Designing a small binder for an endolysin

How can one small protein cover a surface that is greasy in some places, polar in others and dotted with positive charge? Burying hydrocarbon is favorable, but taking water away from a polar group carries a cost unless a new partner replaces it. That is the problem posed by this site on an endolysin, an enzyme that cuts bacterial cell walls. Every structure and outcome here is a prediction, with no measured affinity behind it.

The target sequence is: MRTNNIDAIKEHEGLRLVAYLDSVGVWTIGYGDTGPDVVKGLTITKEEAEKRLRKRLVEFEGYVNTYVKVPLKQHQFDALVSLVYNIGPANFKTSTLLKKLNAGDYIGAADQFLVWDKGRVDGKLVVIKGLANRRAKERKQFLGE

The 63-residue starting binder is: QAYFIEPDFKEKTPEEQIEALKVFGEDRGLSKEEIKEFAKRMKKKKTDEAKLKVLRELMKVKP

Predicted starting complex, target first:
Amino acid sequence: MRTNNIDAIKEHEGLRLVAYLDSVGVWTIGYGDTGPDVVKGLTITKEEAEKRLRKRLVEFEGYVNTYVKVPLKQHQFDALVSLVYNIGPANFKTSTLLKKLNAGDYIGAADQFLVWDKGRVDGKLVVIKGLANRRAKERKQFLGE
Amino acid sequence: QAYFIEPDFKEKTPEEQIEALKVFGEDRGLSKEEIKEFAKRMKKKKTDEAKLKVLRELMKVKP
């Protein structure tokens, strides 16, 4: 399957044209892109940021297609890609969300979006309002609401 | 991007916790030897907080 709603991901991620360190010390650029080529001082155009996002989404679509073993509707797939793009493939692969989804528990999986709402600030794990709002929107998208 | 696994980690069995560590190490691009060493360290920990500290240390290693 391929993602149909890329504009939602753009809105969620925001745009940064100069590489910056995220909350866990990972170099990040564009619409939330990371990787070995994203280093201190890297600067890109908006056109390159969109190109990076579209190329990177193919990879994350691959993770969802590989790890999910049950049928998905388009809006469920798009919600999962949006989540996995934000939390990463390792978190998704080991998640309770994926375990419940592959057991056929679609409602339990939908509720598991909500648990991914925290970030670490000064060593403390706290709810991040922007993440909580994003998770609620992704859960609604997954449910078709 | 947000990187936390703390609520989900506590719901895992000890075996699932070690498997999760290995998945994170592989995703980070760590060698098999590095992953094995971190897994050994986690197996020695008695609390979820101590295990999570080992996992956070793994996540900070530059491959």

The binder meets the target mainly through its opening loop and first helix. Each step edits the parent sequence, meaning the best binder so far, and is judged against it.

Would Asp8Glu, Asp27Glu and Arg56Ser hurt how this binder sticks to the target? Yes, they are predicted to hurt. In the loop, Glu8 keeps the aspartate's hydrogen bonds to target Thr96 and also reaches Ser95 and Trp116. In the first helix, Glu27 adds contact with target Pro89 and a hydrogen bond to the Ala90 backbone. Ser56, in the third helix, removes a positive charge near target Arg120. These apparent gains do not explain the loss, and the edits are dropped.

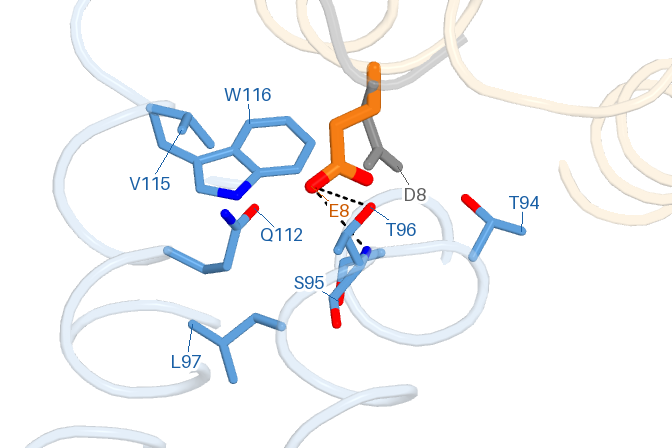
Binder edit Asp8Glu near target Ser95, Thr96 and Trp116, with the old side chain gray, the new one orange and target residues blue. Throughout, dashed lines are the polar contacts of just the one model drawn; a bond that most other predictions lack is treated as absent in the text.

Do Glu6Ala and Arg56Lys compromise recognition of the target? No, predicted recognition is about the same. Loop residue Glu6 forms a salt bridge with target Arg120 and lies against Leu125, whereas alanine only grazes Asn91. Lys56 has no lasting target contact. The bridge may be dispensable, or its loss may be offset by moving Arg56's charge away. The parent sequence stays.

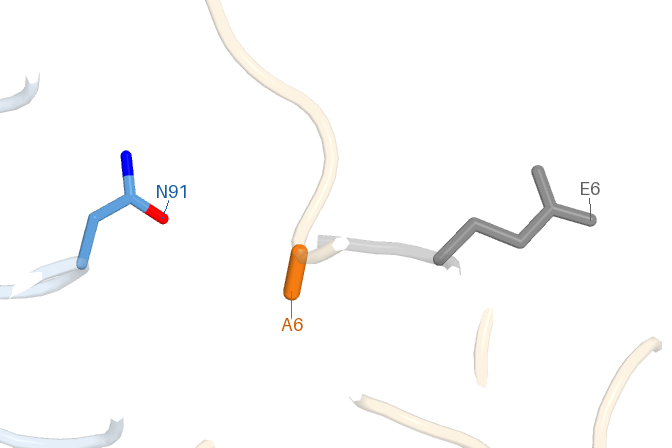
Binder edit Glu6Ala near target Asn91, with the old binder laid onto the new pose.

Is the variant with Asp8Leu, Glu16Thr and Val23Ala expected to keep, gain or lose binding? It is likely to lose a great deal, and is discarded. No reliable pose emerges, so only the old contacts offer clues. Leucine cannot supply Asp8's hydrogen bonds to target Thr96. In the first helix, threonine cannot replace Glu16's salt bridge to target Lys99, and alanine offers less than Val23 to target Ala90, Lys93 and Thr94. Their separate effects are unknown.

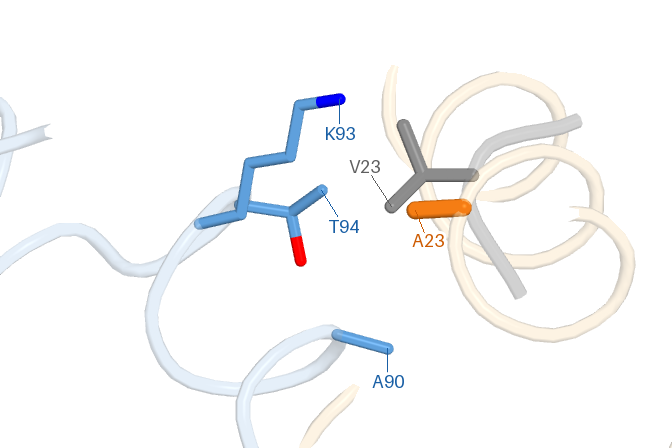
Binder edit Val23Ala with target Ala90, Lys93 and Thr94.

What impact do Glu6Asp and Ala20His have on binding strength? Predicted strength decreases, and the pair is rejected. The model cannot place this variant with confidence. Aspartate shortens the acid that reaches target Arg120, while histidine puts a ring where little Ala20, in the first helix, rests on target Thr94. Crowding there is plausible but unproven.

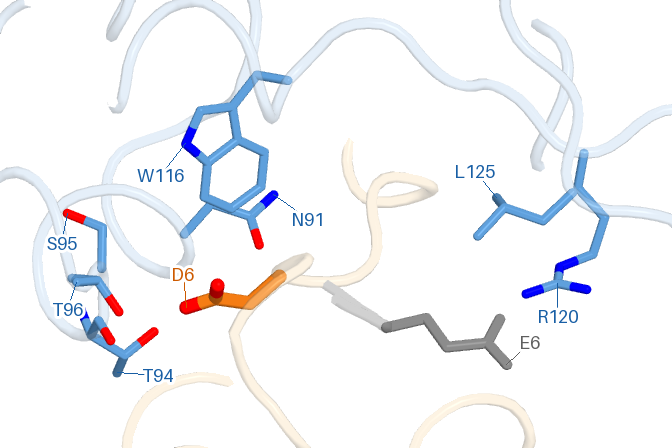
Binder edit Glu6Asp with target Trp116, Arg120 and Leu125, the variant laid onto the earlier pose.

Do Glu16Val and Phe24Ile strengthen the binder's hold on the target? No, modelled binding gets much weaker, so neither is kept. The pose becomes uncertain. Valine removes the charge that pairs with target Lys99, and isoleucine replaces a flat ring lying on target Ala90 and Asn91. Both also branch close to the backbone, which may unsettle the first helix.

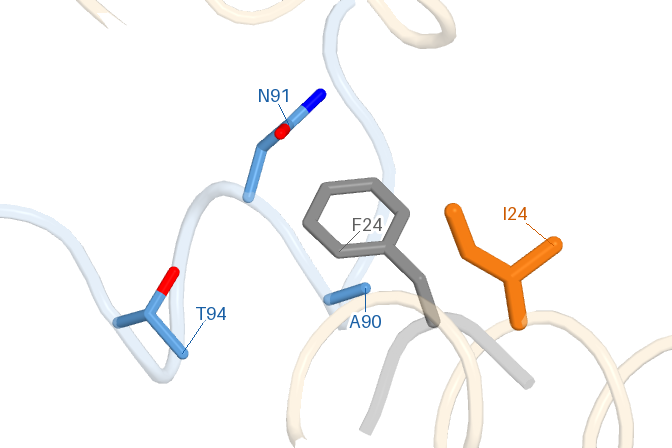
Binder edit Phe24Ile with target Ala90, Asn91 and Thr94.

Would Ala2Arg, Phe24His and Asp27Phe hurt how the binder sticks? No, they should help a great deal. Position 2, in the loop, makes only glancing contact before and after. His24 keeps the old ring's packing on target Ala90 and Asn91 and adds a hydrogen bond to Asn91. Asp27 rests only on target Ala90, but Phe27 spreads across Tyr63, Tyr67, Pro89 and Ala90. A polar ring beside an amide and a greasy ring beside tyrosines both make chemical sense, though the credit cannot be divided. All three edits enter the parent sequence.

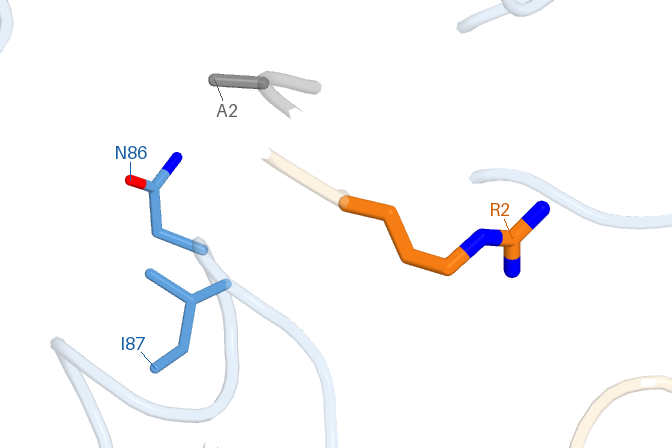
Binder edit Ala2Arg near target Asn86 and Ile87, with the old binder laid onto the new pose.

Do Phe27Met and Arg56Asp compromise recognition? Yes, predicted recognition suffers, and the edits are dropped. Methionine touches target Pro89, Ala90 and Lys93 but loses both tyrosines. Asp56 turns a pairing of like charges into a salt bridge with target Arg120. The lost aromatic packing may outweigh that bridge, which probably competes with water.

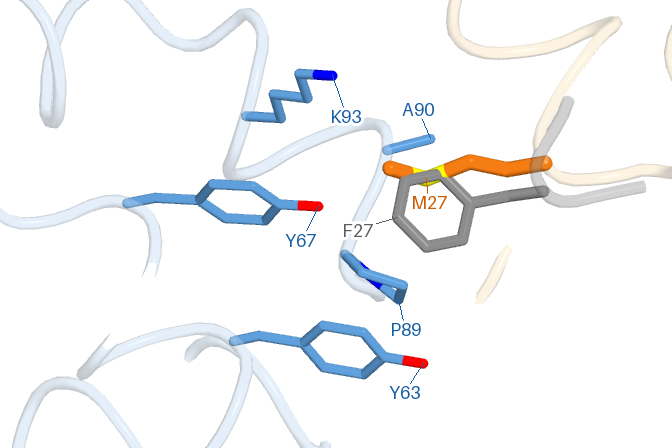
Binder edit Phe27Met with target Tyr63, Tyr67, Pro89, Ala90 and Lys93.

Should the variant with Phe4Met and Pro7Tyr keep, gain or lose binding? It is likely to lose binding, and is set aside. In the loop, Phe4 brushes target Trp116, Lys118 and Arg120, while methionine brushes only Lys118. Pro7 just reaches target Val115, whereas tyrosine lies against Trp116 and Lys118. Despite that added contact, losing the phenyl ring or proline's rigidity may leave the loop less well organized.

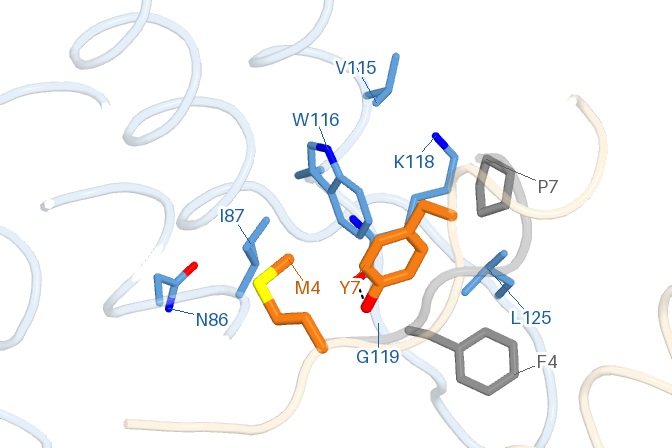
Binder edits Phe4Met and Pro7Tyr near target Val115, Trp116 and Lys118.

How do Phe4Ile and Lys12Pro affect binding strength? Computed strength falls sharply, and both are rejected. No dependable pose is found. Isoleucine removes the loop's phenyl ring. Proline cannot reproduce Lys12's hydrogen bond to the backbone of target Thr94, and it may also bend the approach to the first helix.

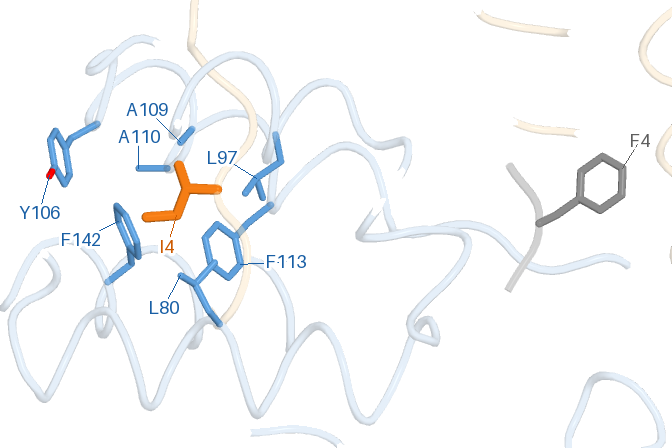
Binder edit Phe4Ile with target Leu97, Tyr106 and Phe113, the variant laid onto the earlier pose.

Do Asp8Leu and Lys12Thr strengthen the binder's hold? No, predicted binding gets much weaker, and the parent sequence stands. The variant has no trustworthy pose. Leucine gives up the hydrogen bonds to target Thr96, and threonine is probably too short to reach the target Thr94 backbone as lysine does. Losing both attachments together may be too much.

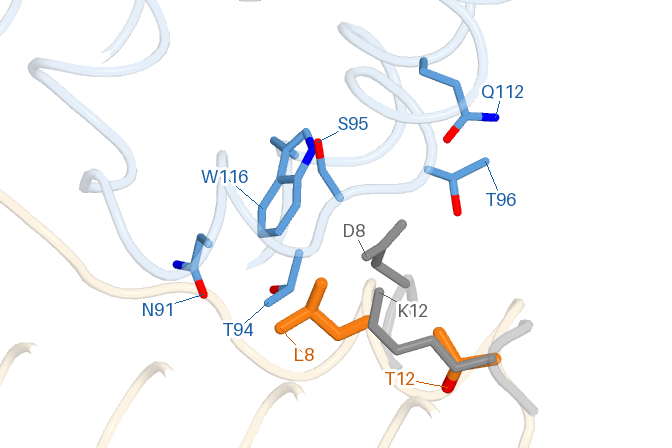
Binder edits Asp8Leu and Lys12Thr near target Thr94, Ser95 and Thr96.

Would Tyr3Met and Pro7Lys hurt how the binder sticks? Yes, they are predicted to hurt badly, and are discarded. Loop residue Tyr3 skims target Ser23 and Lys118, whereas methionine skims Asn86. Lys7 loses proline's light touch on target Val115, and the binder shifts position. Such faint contacts hardly explain the loss, so the original residues may help shape the loop.

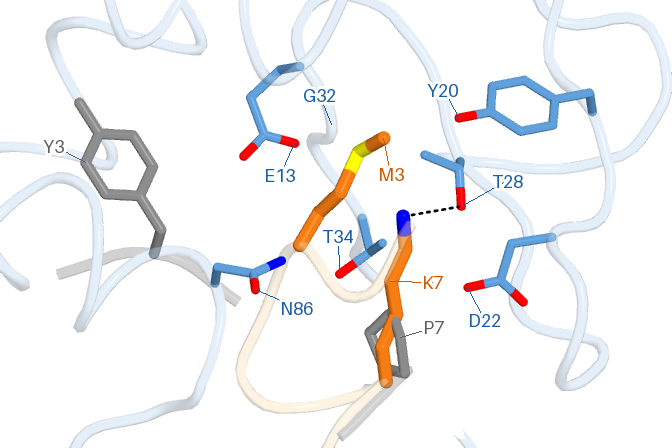
Binder edits Tyr3Met and Pro7Lys with target residues including Tyr20, Asp22 and Asn86, the old binder laid onto the new pose.

Do Glu6Gly and Phe27Leu compromise recognition? Yes, modelled recognition declines, so neither is kept. Glycine gives up target Arg120 and Leu125, and only grazes Asn91 and Trp116. Leucine retains target Pro89 and Ala90 but, like methionine, misses the tyrosines. This suggests that greasiness alone is not enough at position 27, although glycine's flexibility could also contribute.

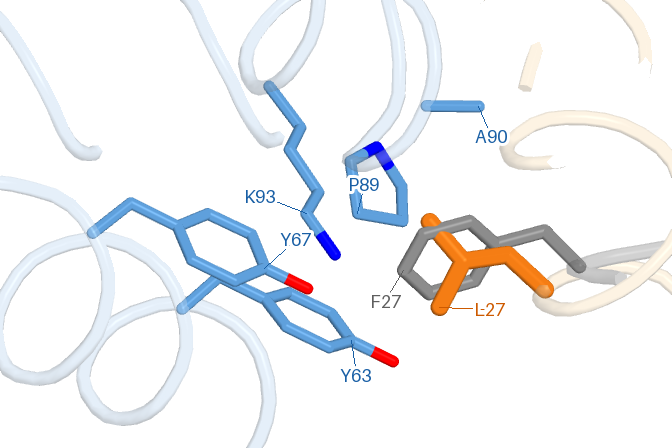
Binder edit Phe27Leu with target Tyr63, Tyr67, Pro89, Ala90 and Lys93.

Is the variant with Glu6Asp and Asp8Leu expected to keep, gain or lose binding? It is likely to gain binding. Asp6 leaves target Arg120 and Leu125 to lie against Trp116, and Leu8 trades hydrogen bonds for packing on target Thr96. Unedited Phe4 gains a backbone hydrogen bond with target Asn91, which suggests that the loop settles differently. Both edits have appeared in losing combinations, so their value seems to depend on the surrounding sequence. Both join the parent sequence.

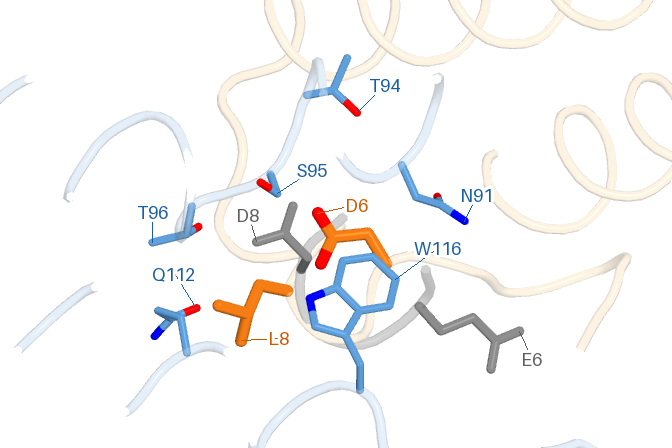
Binder edits Glu6Asp and Asp8Leu near target Asn91, Thr96 and Trp116, with the old binder laid onto the new pose.

What do Lys22Arg and Lys53Ala do to binding strength? Predicted strength drops steeply and the pose becomes uncertain, so they are rejected. Neither lysine, in the first and third helices respectively, has a lasting target contact. The interface does not explain this result.

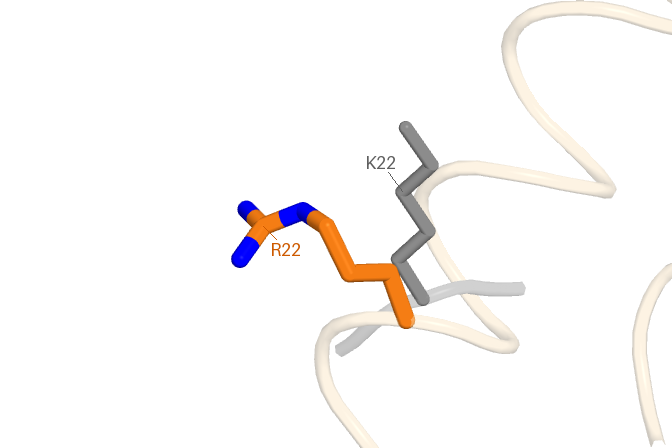
Binder edit Lys22Arg, with no target residue close enough to be drawn.

Do Asp6Gly, Ala20Ser and Phe27Leu strengthen the binder's hold? No, computed binding gets far weaker, and all are dropped. The model finds no convincing placement. Glycine removes the side chain resting on target Trp116, serine brings a hydroxyl to the contact with target Thr94, and leucine again removes the ring that reaches the target tyrosines. The losses may add up.

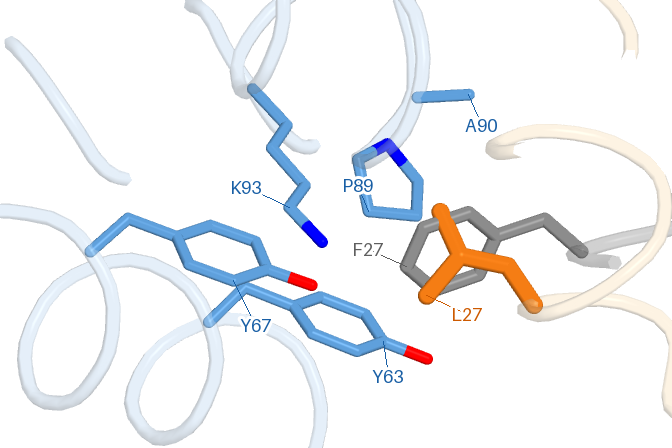
Binder edit Phe27Leu beside target Tyr63, Tyr67, Pro89, Ala90 and Lys93.

Would Ile5Asn and Leu8Arg hurt how the binder sticks? Yes, a large loss is predicted, and the parent sequence stays. No reliable pose remains. Ile5 lightly touches target Trp116 and Leu8 sits on target Thr96. Making both loop residues polar, with a new positive charge near an already basic surface, may disrupt that packing.

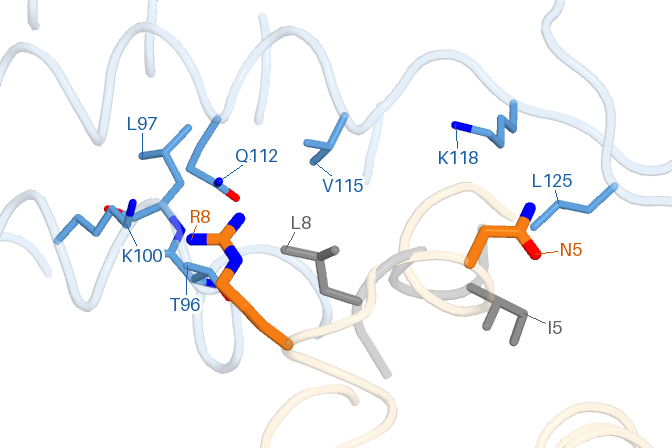
Binder edits Ile5Asn and Leu8Arg near target Thr96, Lys100 and Lys118, the variant laid onto the earlier pose.

Do Phe4Trp, Ala20Lys and Val23Trp compromise recognition? Yes, predicted recognition is severely compromised, and the set is discarded. The variant cannot be placed confidently. Phe4 now nestles among target Asn86, Ile87, Trp116 and Leu131, while Ala20 and Val23 both rest on target Thr94. Every replacement is larger, so crowding is a reasonable guess.

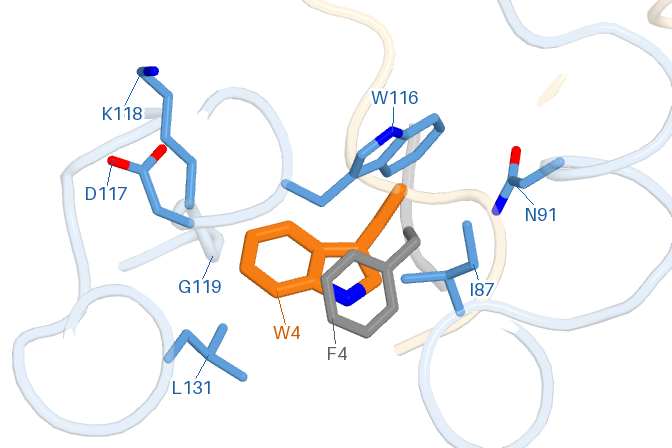
Binder edit Phe4Trp with target Ile87, Trp116 and Leu131, the variant laid onto the earlier pose.

Should the variant with Lys36Arg and Met59Leu keep, gain or lose binding? It is likely to keep about the same binding. These conservative edits lie in the second and third helices, with no lasting target contact before or after. Neither is carried forward.

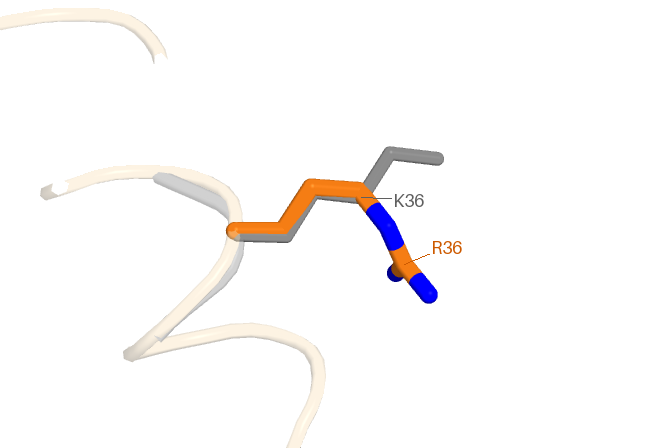
Binder edit Lys36Arg, with no target residue near enough to be drawn.

How do Gln1Lys, Tyr3Met and Val23Glu affect binding strength? Modelled strength decreases greatly, and they are rejected. The pose is again uncertain. Gln1, at the tip of the loop, has no steady target contact to lose. Methionine removes the ring lying on target Val24, and glutamate puts a charge where Val23 packs against target Ala90, Lys93 and Thr94. Either of those changes could be costly.

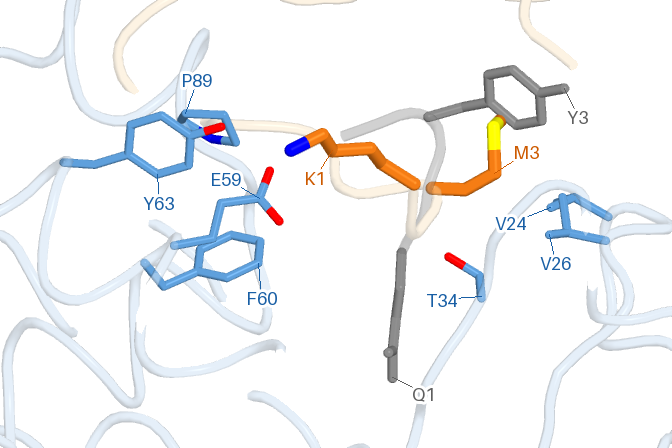
Binder edits Gln1Lys and Tyr3Met with target residues including Val24, Val26 and Tyr63, the variant laid onto the earlier pose.

The best design carries Ala2Arg, Glu6Asp, Asp8Leu, Phe24His and Asp27Phe. It is predicted to bind far better than the starting binder, with a confidently modelled interface.

Its sequence is: QRYFIDPLFKEKTPEEQIEALKVHGEFRGLSKEEIKEFAKRMKKKKTDEAKLKVLRELMKVKP

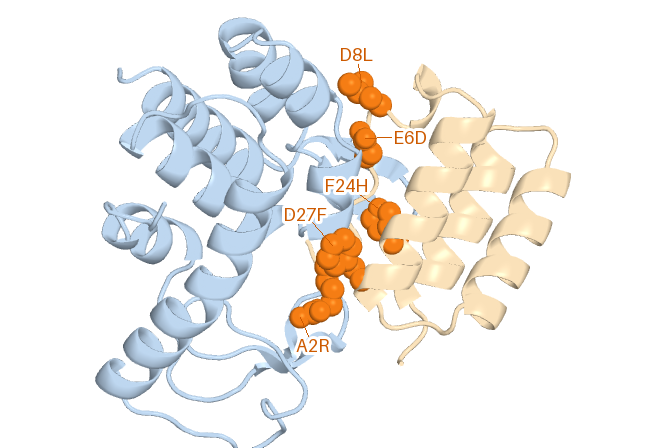
The whole final complex, with the target pale blue, the binder pale orange and side chains that differ from the start as orange spheres.

What does this target want from a binder? Since the edits come in groups, preferences at single positions are inferences. Along the first helix, the predictions favor an aromatic ring at binder position 27 for target Tyr63, Tyr67 and Pro89, and a hydrogen-bonding ring at 24 for target Asn91. They favor compact, nonpolar Ala20 and Val23 against target Thr94, and an acid at 16 for target Lys99.

In the loop, they favor Tyr3 on target Val24, Phe4 among target Ile87, Trp116 and Leu131, and a rigid Pro7. Asp6 and Leu8 are favored as a pair, with Lys12 retained to reach the target Thr94 backbone. The predictions discourage bulk or charge at 20 and 23, replacing the rings at 3, 4 and 27 with nonaromatic chains, and giving up packing for a salt bridge to target Arg120.